Client: A phenylalanine beside an acidic loop stands out on my target, a DUF2158 domain-containing protein from Armatimonadota. My binder is a nanobody.

Target: MSDDQGVTPEIKVGDTVWLRTGGVPMTVERVYRATDGNLMVEATYFDGEKDHHGQFLAGDLEVRPRYGDED

Starting nanobody: QVQLVESGGGVVQPGRSLRLSCAASGSTSSIKRTGWYRQAPGKQRELVASIIVSVGYTNYADSVKGRFTISRDNSKNTMYLQMNSLKPEDTAVYYCYARVLRYLSSSYAELKKYWGQGTQVTVSS

The predicted pose of the binder on its target:
Amino acid sequence: MSDDQGVTPEIKVGDTVWLRTGGVPMTVERVYRATDGNLMVEATYFDGEKDHHGQFLAGDLEVRPRYGDED
Amino acid sequence: QVQLVESGGGVVQPGRSLRLSCAASGSTSSIKRTGWYRQAPGKQRELVASIIVSVGYTNYADSVKGRFTISRDNSKNTMYLQMNSLKPEDTAVYYCYARVLRYLSSSYAELKKYWGQGTQVTVSS
């Protein structure tokens, strides 16, 4: 059985991600399963004062699209 | 492993400019985020500016916004901090840093932070 439920582009530590609703790019620090089973991502961005650590549903994020030699 | 080497610090009068450089060597393709911190005597180290390497997105501390510009050479592993309109409160040791992707196993990775040794900037009349 293929597990297509909850399939998102695989998000890995070090990836650059955005909220699907827009905003600034963030750096993925951690990927983990929450107790409710949701795949979660901790990501950071700097706001001019300090790094913020946000926790996001993986499904709410986009990974960096392909560029350069790829079509 | 990544090695970071800063240069360009010095003593300047208020209102003048300096340009810092940070040359990276080693596993530089694994650098994901890089930038500058500074630490003044008796104060905590603070982030000054950063770049997310994959997309070139830059950000700045509020205290330097509009005066400092971070950049990278397109084809080199060298990062710069252009510091204009320097003030005495900019006096600090400036450190470049990098967050570097490191695989601990085929399934586990971390972002490890590496530091340069620092370069002193002194703004004094």
């Amino acid at each position: 059985m293929s597990d297509d439920q909850g399939v998102t582009p695989e998000i890995k530590v070090g990836d650059t991600v955005w909220l699907r609703t827009g905003g600034v790019p963030m750096t993925v620090e951690r990927v983990y399963r929450a107790t409710d089973g949701n795949l979660m991502v901790e990501a950071t961005y700097f706001d001019g004062e300090k790094d913020h650590h946000g926790q996001f549903l993986a499904g709410d994020l986009e990974v960096r699209p392909r560029y350069g030699d790829e079509d | 492993q990544v090695q970071l080497v800063e240069s360009g610090g010095g003593v300047v009068q208020p209102g003048r400019s300096l340009r810092l450089s940070c040359a990276a060597s080693g596993s530089t393709s694994s650098i994901k985020r890089t930038g500058w911190y500074r630490q003044a005597p008796g104060k905590q180290r603070e982030l000054v500016a950063s770049i997310i390497v994959s997309v070139g997105y830059t950000n700045y501390a509020d205290s330097v916004k509009g005066r400092f510009t971070i950049s990278r050479d397109n084809s080199k592993n060298t990062m710069y901090l252009q510091m204009n309109s320097l003030k005495p409160e900019d006096t600090a040791v400036y450190y470049c840093y990098a967050r570097v992707l490191r695989y601990l196993s085929s399934s586990y990775a971390e972002l490890k932070k590496y530091w340069g040794q620092g370069t002193q900037v002194t703004v004094s009349s």

Consultant: That is target F46, which meets binder L47, N59 and A61. Numbering is sequential along each chain, with no antibody scheme. Every structure and binding effect here is predicted by computer, not measured.

Client: Binder R99 in CDR3 forms a salt bridge with target E29, while Y108 has no lasting contact. R99->D/Y108->V would impair recognition. True?

Consultant: Not true; predicted recognition stays steady, and the starting design remains the current lead. Neither new residue engages the target, but binder R33 picks up E29, which may offset the lost bridge.

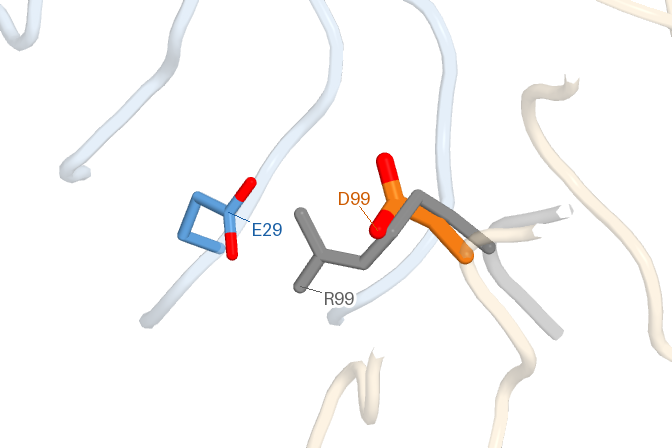
R99->D near target E29, with the old side chain gray, the new one orange and target residues blue. Each close-up shows one of several predicted models, with close polar atoms joined by dashes; a bond that most other predictions lack is treated as absent in the text.

Client: How does R99->K/S107->G stack up against the current lead? It replaces the same arginine and a CDR3 serine with no stable partner.

Consultant: Ahead of it in predicted binding, so both swaps carry forward. K99 lies against target E29, forms salt bridges with E29 and D51, and hydrogen-bonds to T44. Lysine probably fits this acidic patch better, though G107 could contribute without touching it.

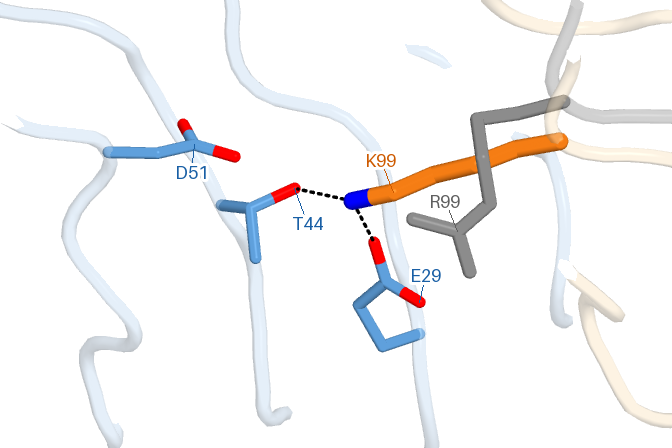
R99->K with target E29, T44 and D51.

Client: Binder S50 in CDR2 grazes target F46, while R102 and Y103 in CDR3 hold no contacts. Would S50->I/R102->T/Y103->R leave binding unaffected?

Consultant: No, binding is expected to rise, making this the current lead. I50 rests against F46, while T102 and R103 stay free. Covering the ring with a hydrophobic side chain may outweigh losses such as binder K99's bridge to target D51, but no swap is isolated.

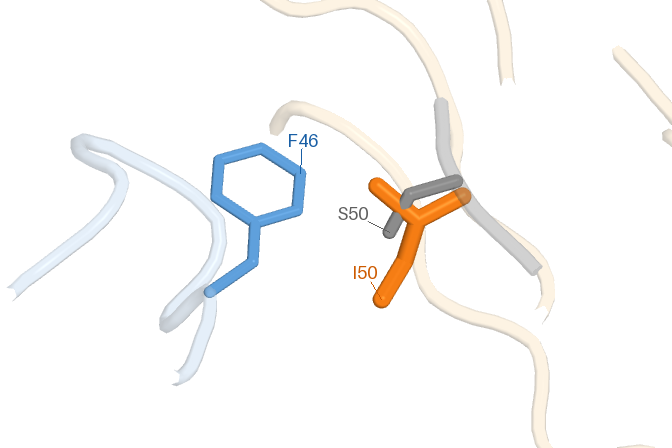
S50->I beside target F46.

Client: What does G56->S/L111->F do to binding? Binder G56 in CDR2 has no steady partner, and L111 in CDR3 sits against target V13, G14 and E29.

Consultant: It greatly weakens predicted binding, so neither swap stays. S56 gains nothing. F111 keeps those neighbours and adds target T27, but binder K99 loses its packing against E29, and binder D62 nears the like-charged target E49. The ring may be too bulky here.

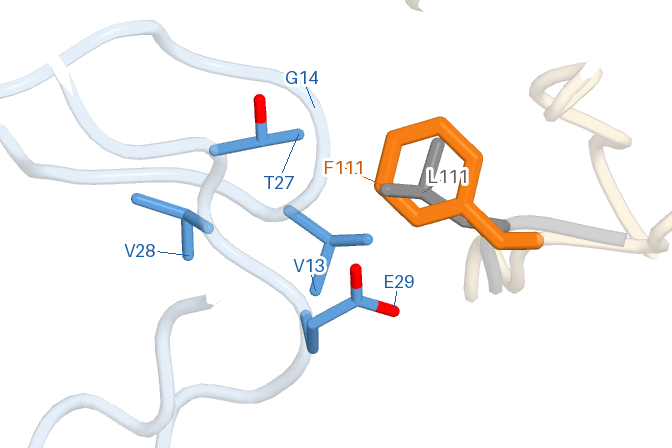
L111->F among target V13, G14, T27 and E29.

Client: Binder R33 in CDR1 pairs with target D51, and N59 in CDR2 hydrogen-bonds to target F46's backbone. Could you help me understand how R33->Q/N59->H affects recognition?

Consultant: Modelled recognition suffers, and the current lead stands. Q33 meets target T27 and F46, and H59 meets F46, D47 and the G48 backbone. However, the salt bridge goes, binder D62 releases target G48, and binder E46 approaches target E49. The new contacts apparently cannot repay those costs.

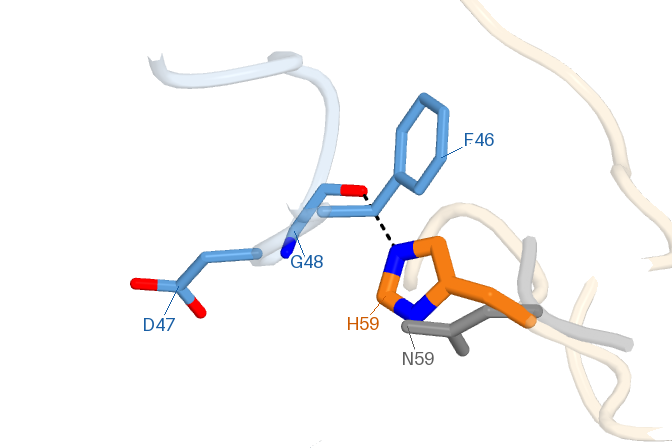
N59->H with target F46, D47 and G48.

Client: Binder Y57 in CDR2 covers target V24 and P25, next to the unengaged G56. G56->H/Y57->V would impair recognition. True?

Consultant: True, the prediction has recognition impaired, so the pair is dropped. V57 reaches only P25, and H56 merely brushes target R66 and D71. Valine is probably too short to span the hydrophobic patch.

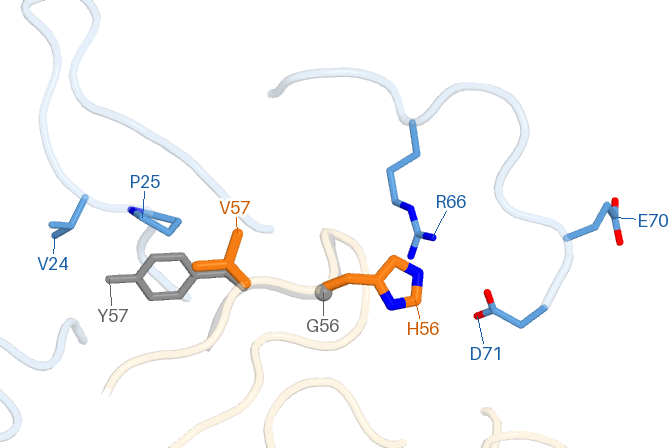
G56->H/Y57->V with target V24, P25, R66 and D71.

Client: How does R33->T/K99->P compare with the current lead? Binder R33 holds target D51, and K99 holds target E29 and T44.

Consultant: Far behind it on computed binding, with no reliable docked arrangement, so it is set aside. Removing both positive charges facing the acidic patch is a plausible cause, and proline may also distort CDR3.

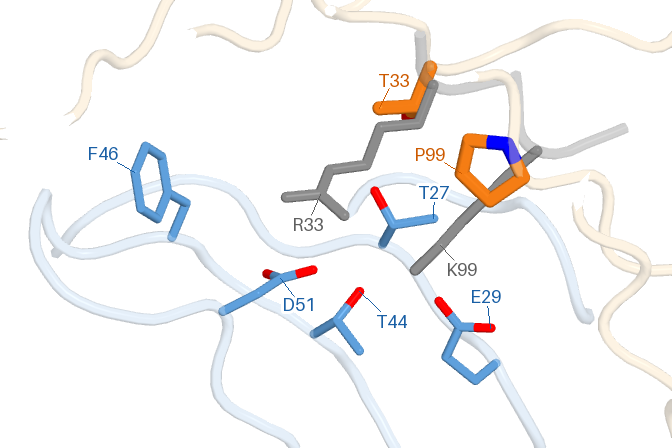
R33->T/K99->P laid onto the earlier pose, with target E29, T44, F46 and D51.

Client: In CDR3, Y97 has no regular contact and E110 only skims target V13. Is it true that Y97->V/E110->I would leave binding unaffected?

Consultant: No, predicted binding rises, and this becomes the current lead. V97 stays off the target and I110 still only skims V13, though binder K32 now meets target G14. The contacts do little to explain the gain.

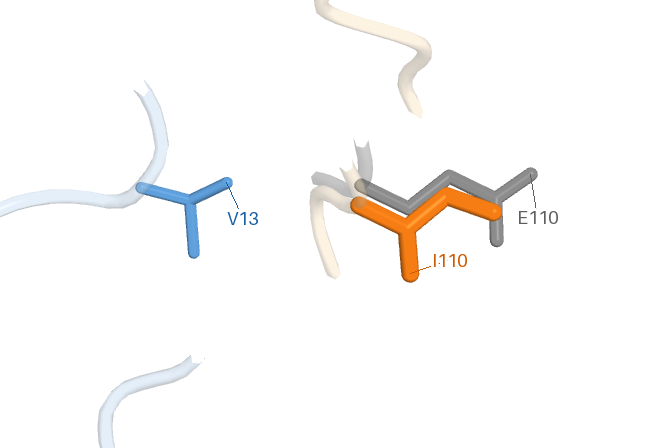
E110->I near target V13.

Client: Binder S54 in CDR2 hydrogen-bonds to target T16, and K99 engages target E29 and T44. What does S54->L/K99->S do?

Consultant: It weakens modelled binding and is not kept. Neither replacement holds on to the target. The lost polar bonds are the likely cost, though I cannot divide it between the swaps.

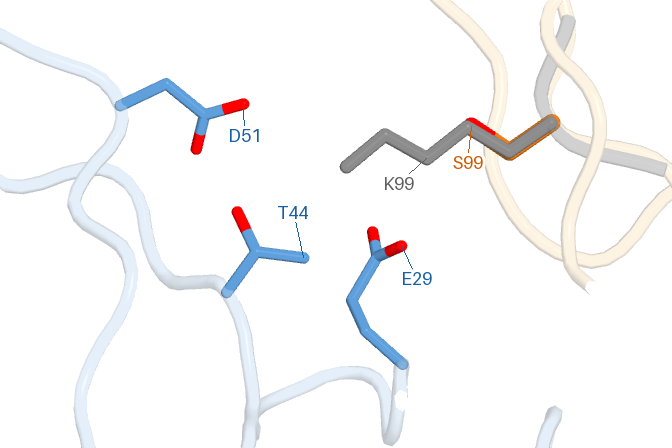
K99->S with target E29, T44 and D51.

Client: I wonder how I50->V/N59->T affects recognition. Binder I50 leans on target F46, and N59 bonds to its backbone.

Consultant: Predicted recognition looks essentially the same, so the current lead stays. Both new residues and binder A61 press against F46. That packing may balance the loss of N59's hydrogen bond and of K99's to target T44.

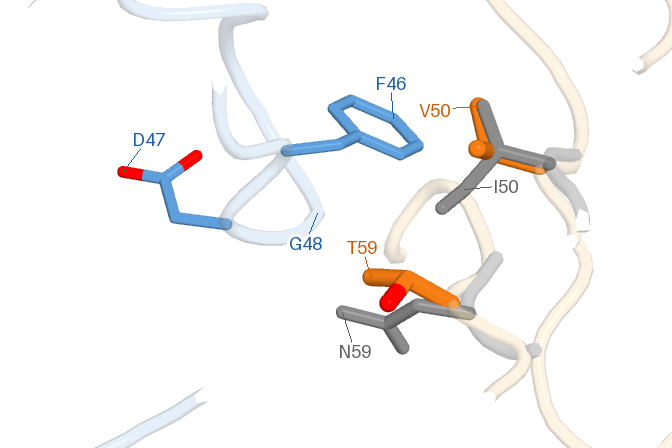
I50->V/N59->T with target F46, D47 and G48.

Client: Binder R33 bridges to target D51, V55 in CDR2 touches target T16 and W18, and L111 covers target V13, G14 and E29. R33->H/V55->T/L111->Q would impair recognition. True?

Consultant: True, and severely in the prediction, which finds no convincing complex. The swaps are discarded. Making two hydrophobic contacts polar while giving up a positive charge probably removes too much at once.

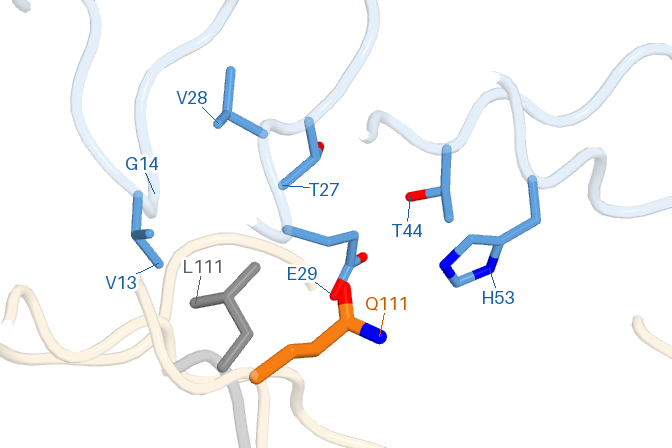
L111->Q laid onto the earlier pose, with target V13, G14, T27 and E29.

Client: How does Y57->K/L101->I stack up? Binder Y57 lies over target V24 and P25, and L101 in CDR3 touches target V13.

Consultant: Far behind the current lead in expected binding, so it goes no further. Its placement is too uncertain to read contacts. Lysine may suit the nonpolar patch poorly, and isoleucine's different branching could also matter.

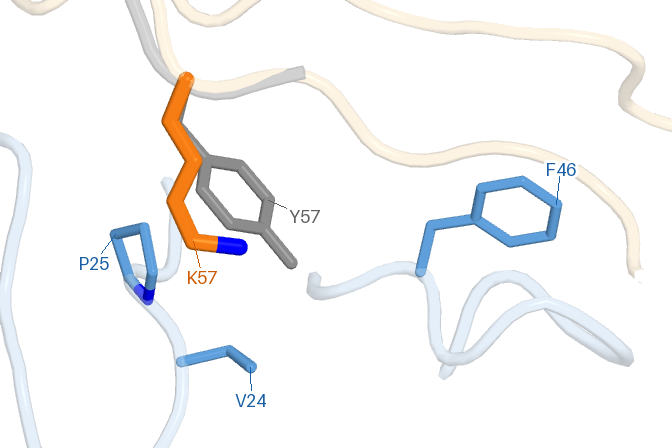
Y57->K laid onto the earlier pose, with target V24, P25 and F46.

Client: Would I50->L/Y57->L/N59->V leave binding unaffected? Binder I50 and N59 contact target F46, while Y57 spans target V24 and P25.

Consultant: No, computed binding drops sharply, and the current lead holds. V59 touches F46, but L50 loses it, and L57 moves to target W18. With contacts changing elsewhere too, the binder seems to shift, suggesting that shape matters as well as hydrophobicity.

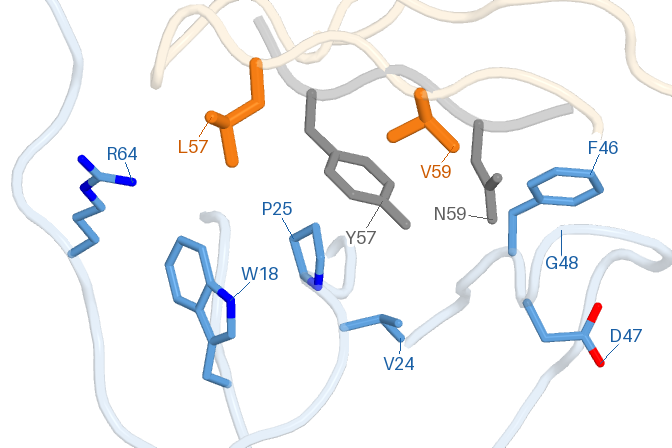
Y57->L/N59->V with target W18, V24, P25 and F46.

Client: Binder A109 in CDR3 brushes target V13, and L111 nestles against V13, G14 and E29. What does A109->P/L111->F do to binding?

Consultant: It weakens predicted binding greatly and is left behind. P109 settles against V13 and F111 again adds target T27, while binder K32 loses target G14. Both designs with F111 fare badly, which points to crowding, although neither tests it alone.

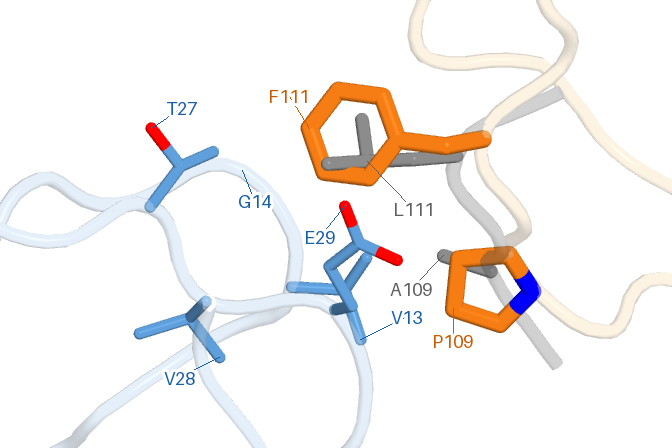
A109->P/L111->F with target V13, G14, T27 and E29.

Client: Help me understand S54->F/Y57->V/A109->L. Binder S54 bonds to target T16, Y57 covers target V24 and P25, and A109 grazes target V13.

Consultant: Modelled recognition suffers badly, with no trustworthy binding geometry, so nothing carries forward. Phenylalanine cannot supply serine's hydrogen bond and valine offers less surface than tyrosine, so the losses may compound.

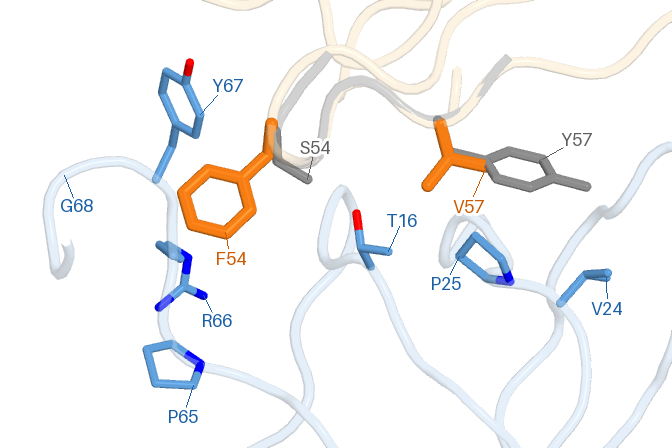
S54->F/Y57->V laid onto the earlier pose, with target T16, V24, P25 and Y67.

Client: Binder N59 bonds to target F46's backbone, and L101 touches target V13. N59->F/L101->I would impair recognition. True?

Consultant: True, predicted recognition is heavily impaired, and the current lead remains. F59 and I101 touch the same partners, but the hydrogen bond goes and binder Y57 slips off target V24. Since the T59 design tolerates losing that bond, I suspect phenylalanine's bulk or I101's shape.

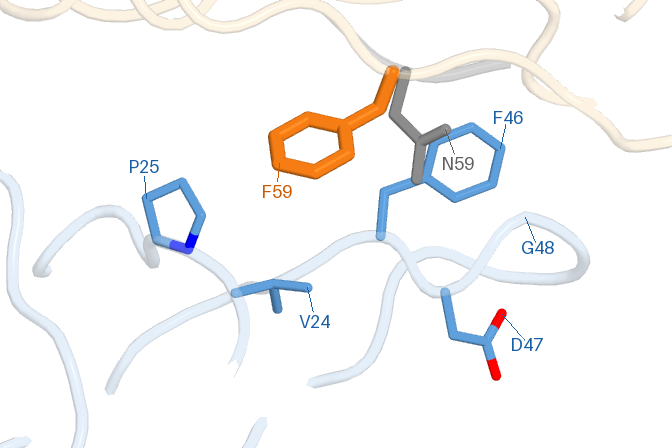
N59->F with target V24, P25, F46 and G48.

Client: How does A109->V/L111->Q compare? Binder A109 skims target V13, while L111 rests on V13, G14 and E29.

Consultant: Far behind the current lead on predicted binding, and no dependable complex emerges. Polar glutamine probably replaces leucine's packing poorly, though V109 may share the blame.

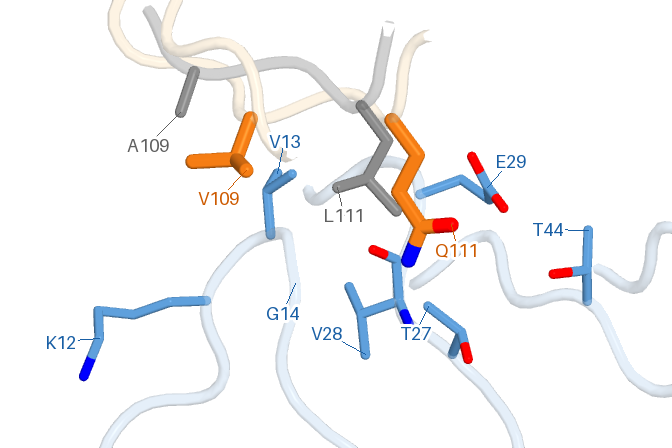
A109->V/L111->Q laid onto the earlier pose, with target V13, G14, T27 and E29.

Client: Which design is best overall?

Consultant: The one carrying S50->I/Y97->V/R99->K/R102->T/Y103->R/S107->G/E110->I. It is predicted to bind far better than the start, with a confidently modelled interface.

Its sequence: QVQLVESGGGVVQPGRSLRLSCAASGSTSSIKRTGWYRQAPGKQRELVAIIIVSVGYTNYADSVKGRFTISRDNSKNTMYLQMNSLKPEDTAVYYCVAKVLTRLSSGYAILKKYWGQGTQVTVSS

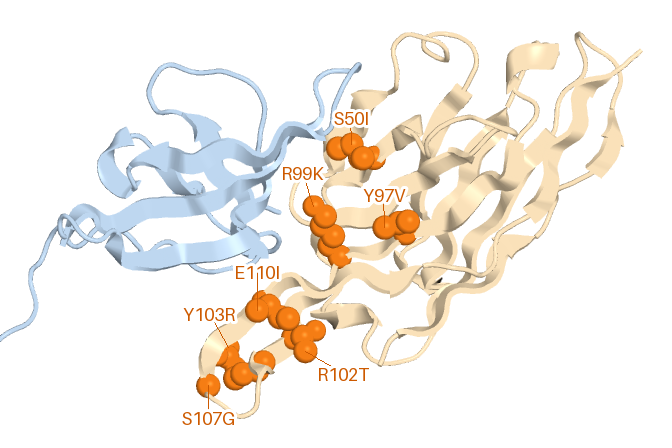
The final complex, with the target pale blue, the binder pale orange and side chains that differ from the start as orange spheres.

Client: So what does this target want from a binder?

Consultant: The predictions favor positive side chains, binder R33 and K99, facing target D51 and E29. Around target F46 they favor binder L47, isoleucine or valine at 50, and a compact polar residue, asparagine or threonine, at 59. They also favor keeping binder Y57 across target V24 and P25, S54 and V55 at target T16, and leucines 101 and 111 against target V13.

They argue against removing both positive charges, replacing the aromatic ring at 57, putting bulky groups at 54 or 59, or making 111 larger or polar. Because the swaps come in groups, each preference remains an inference.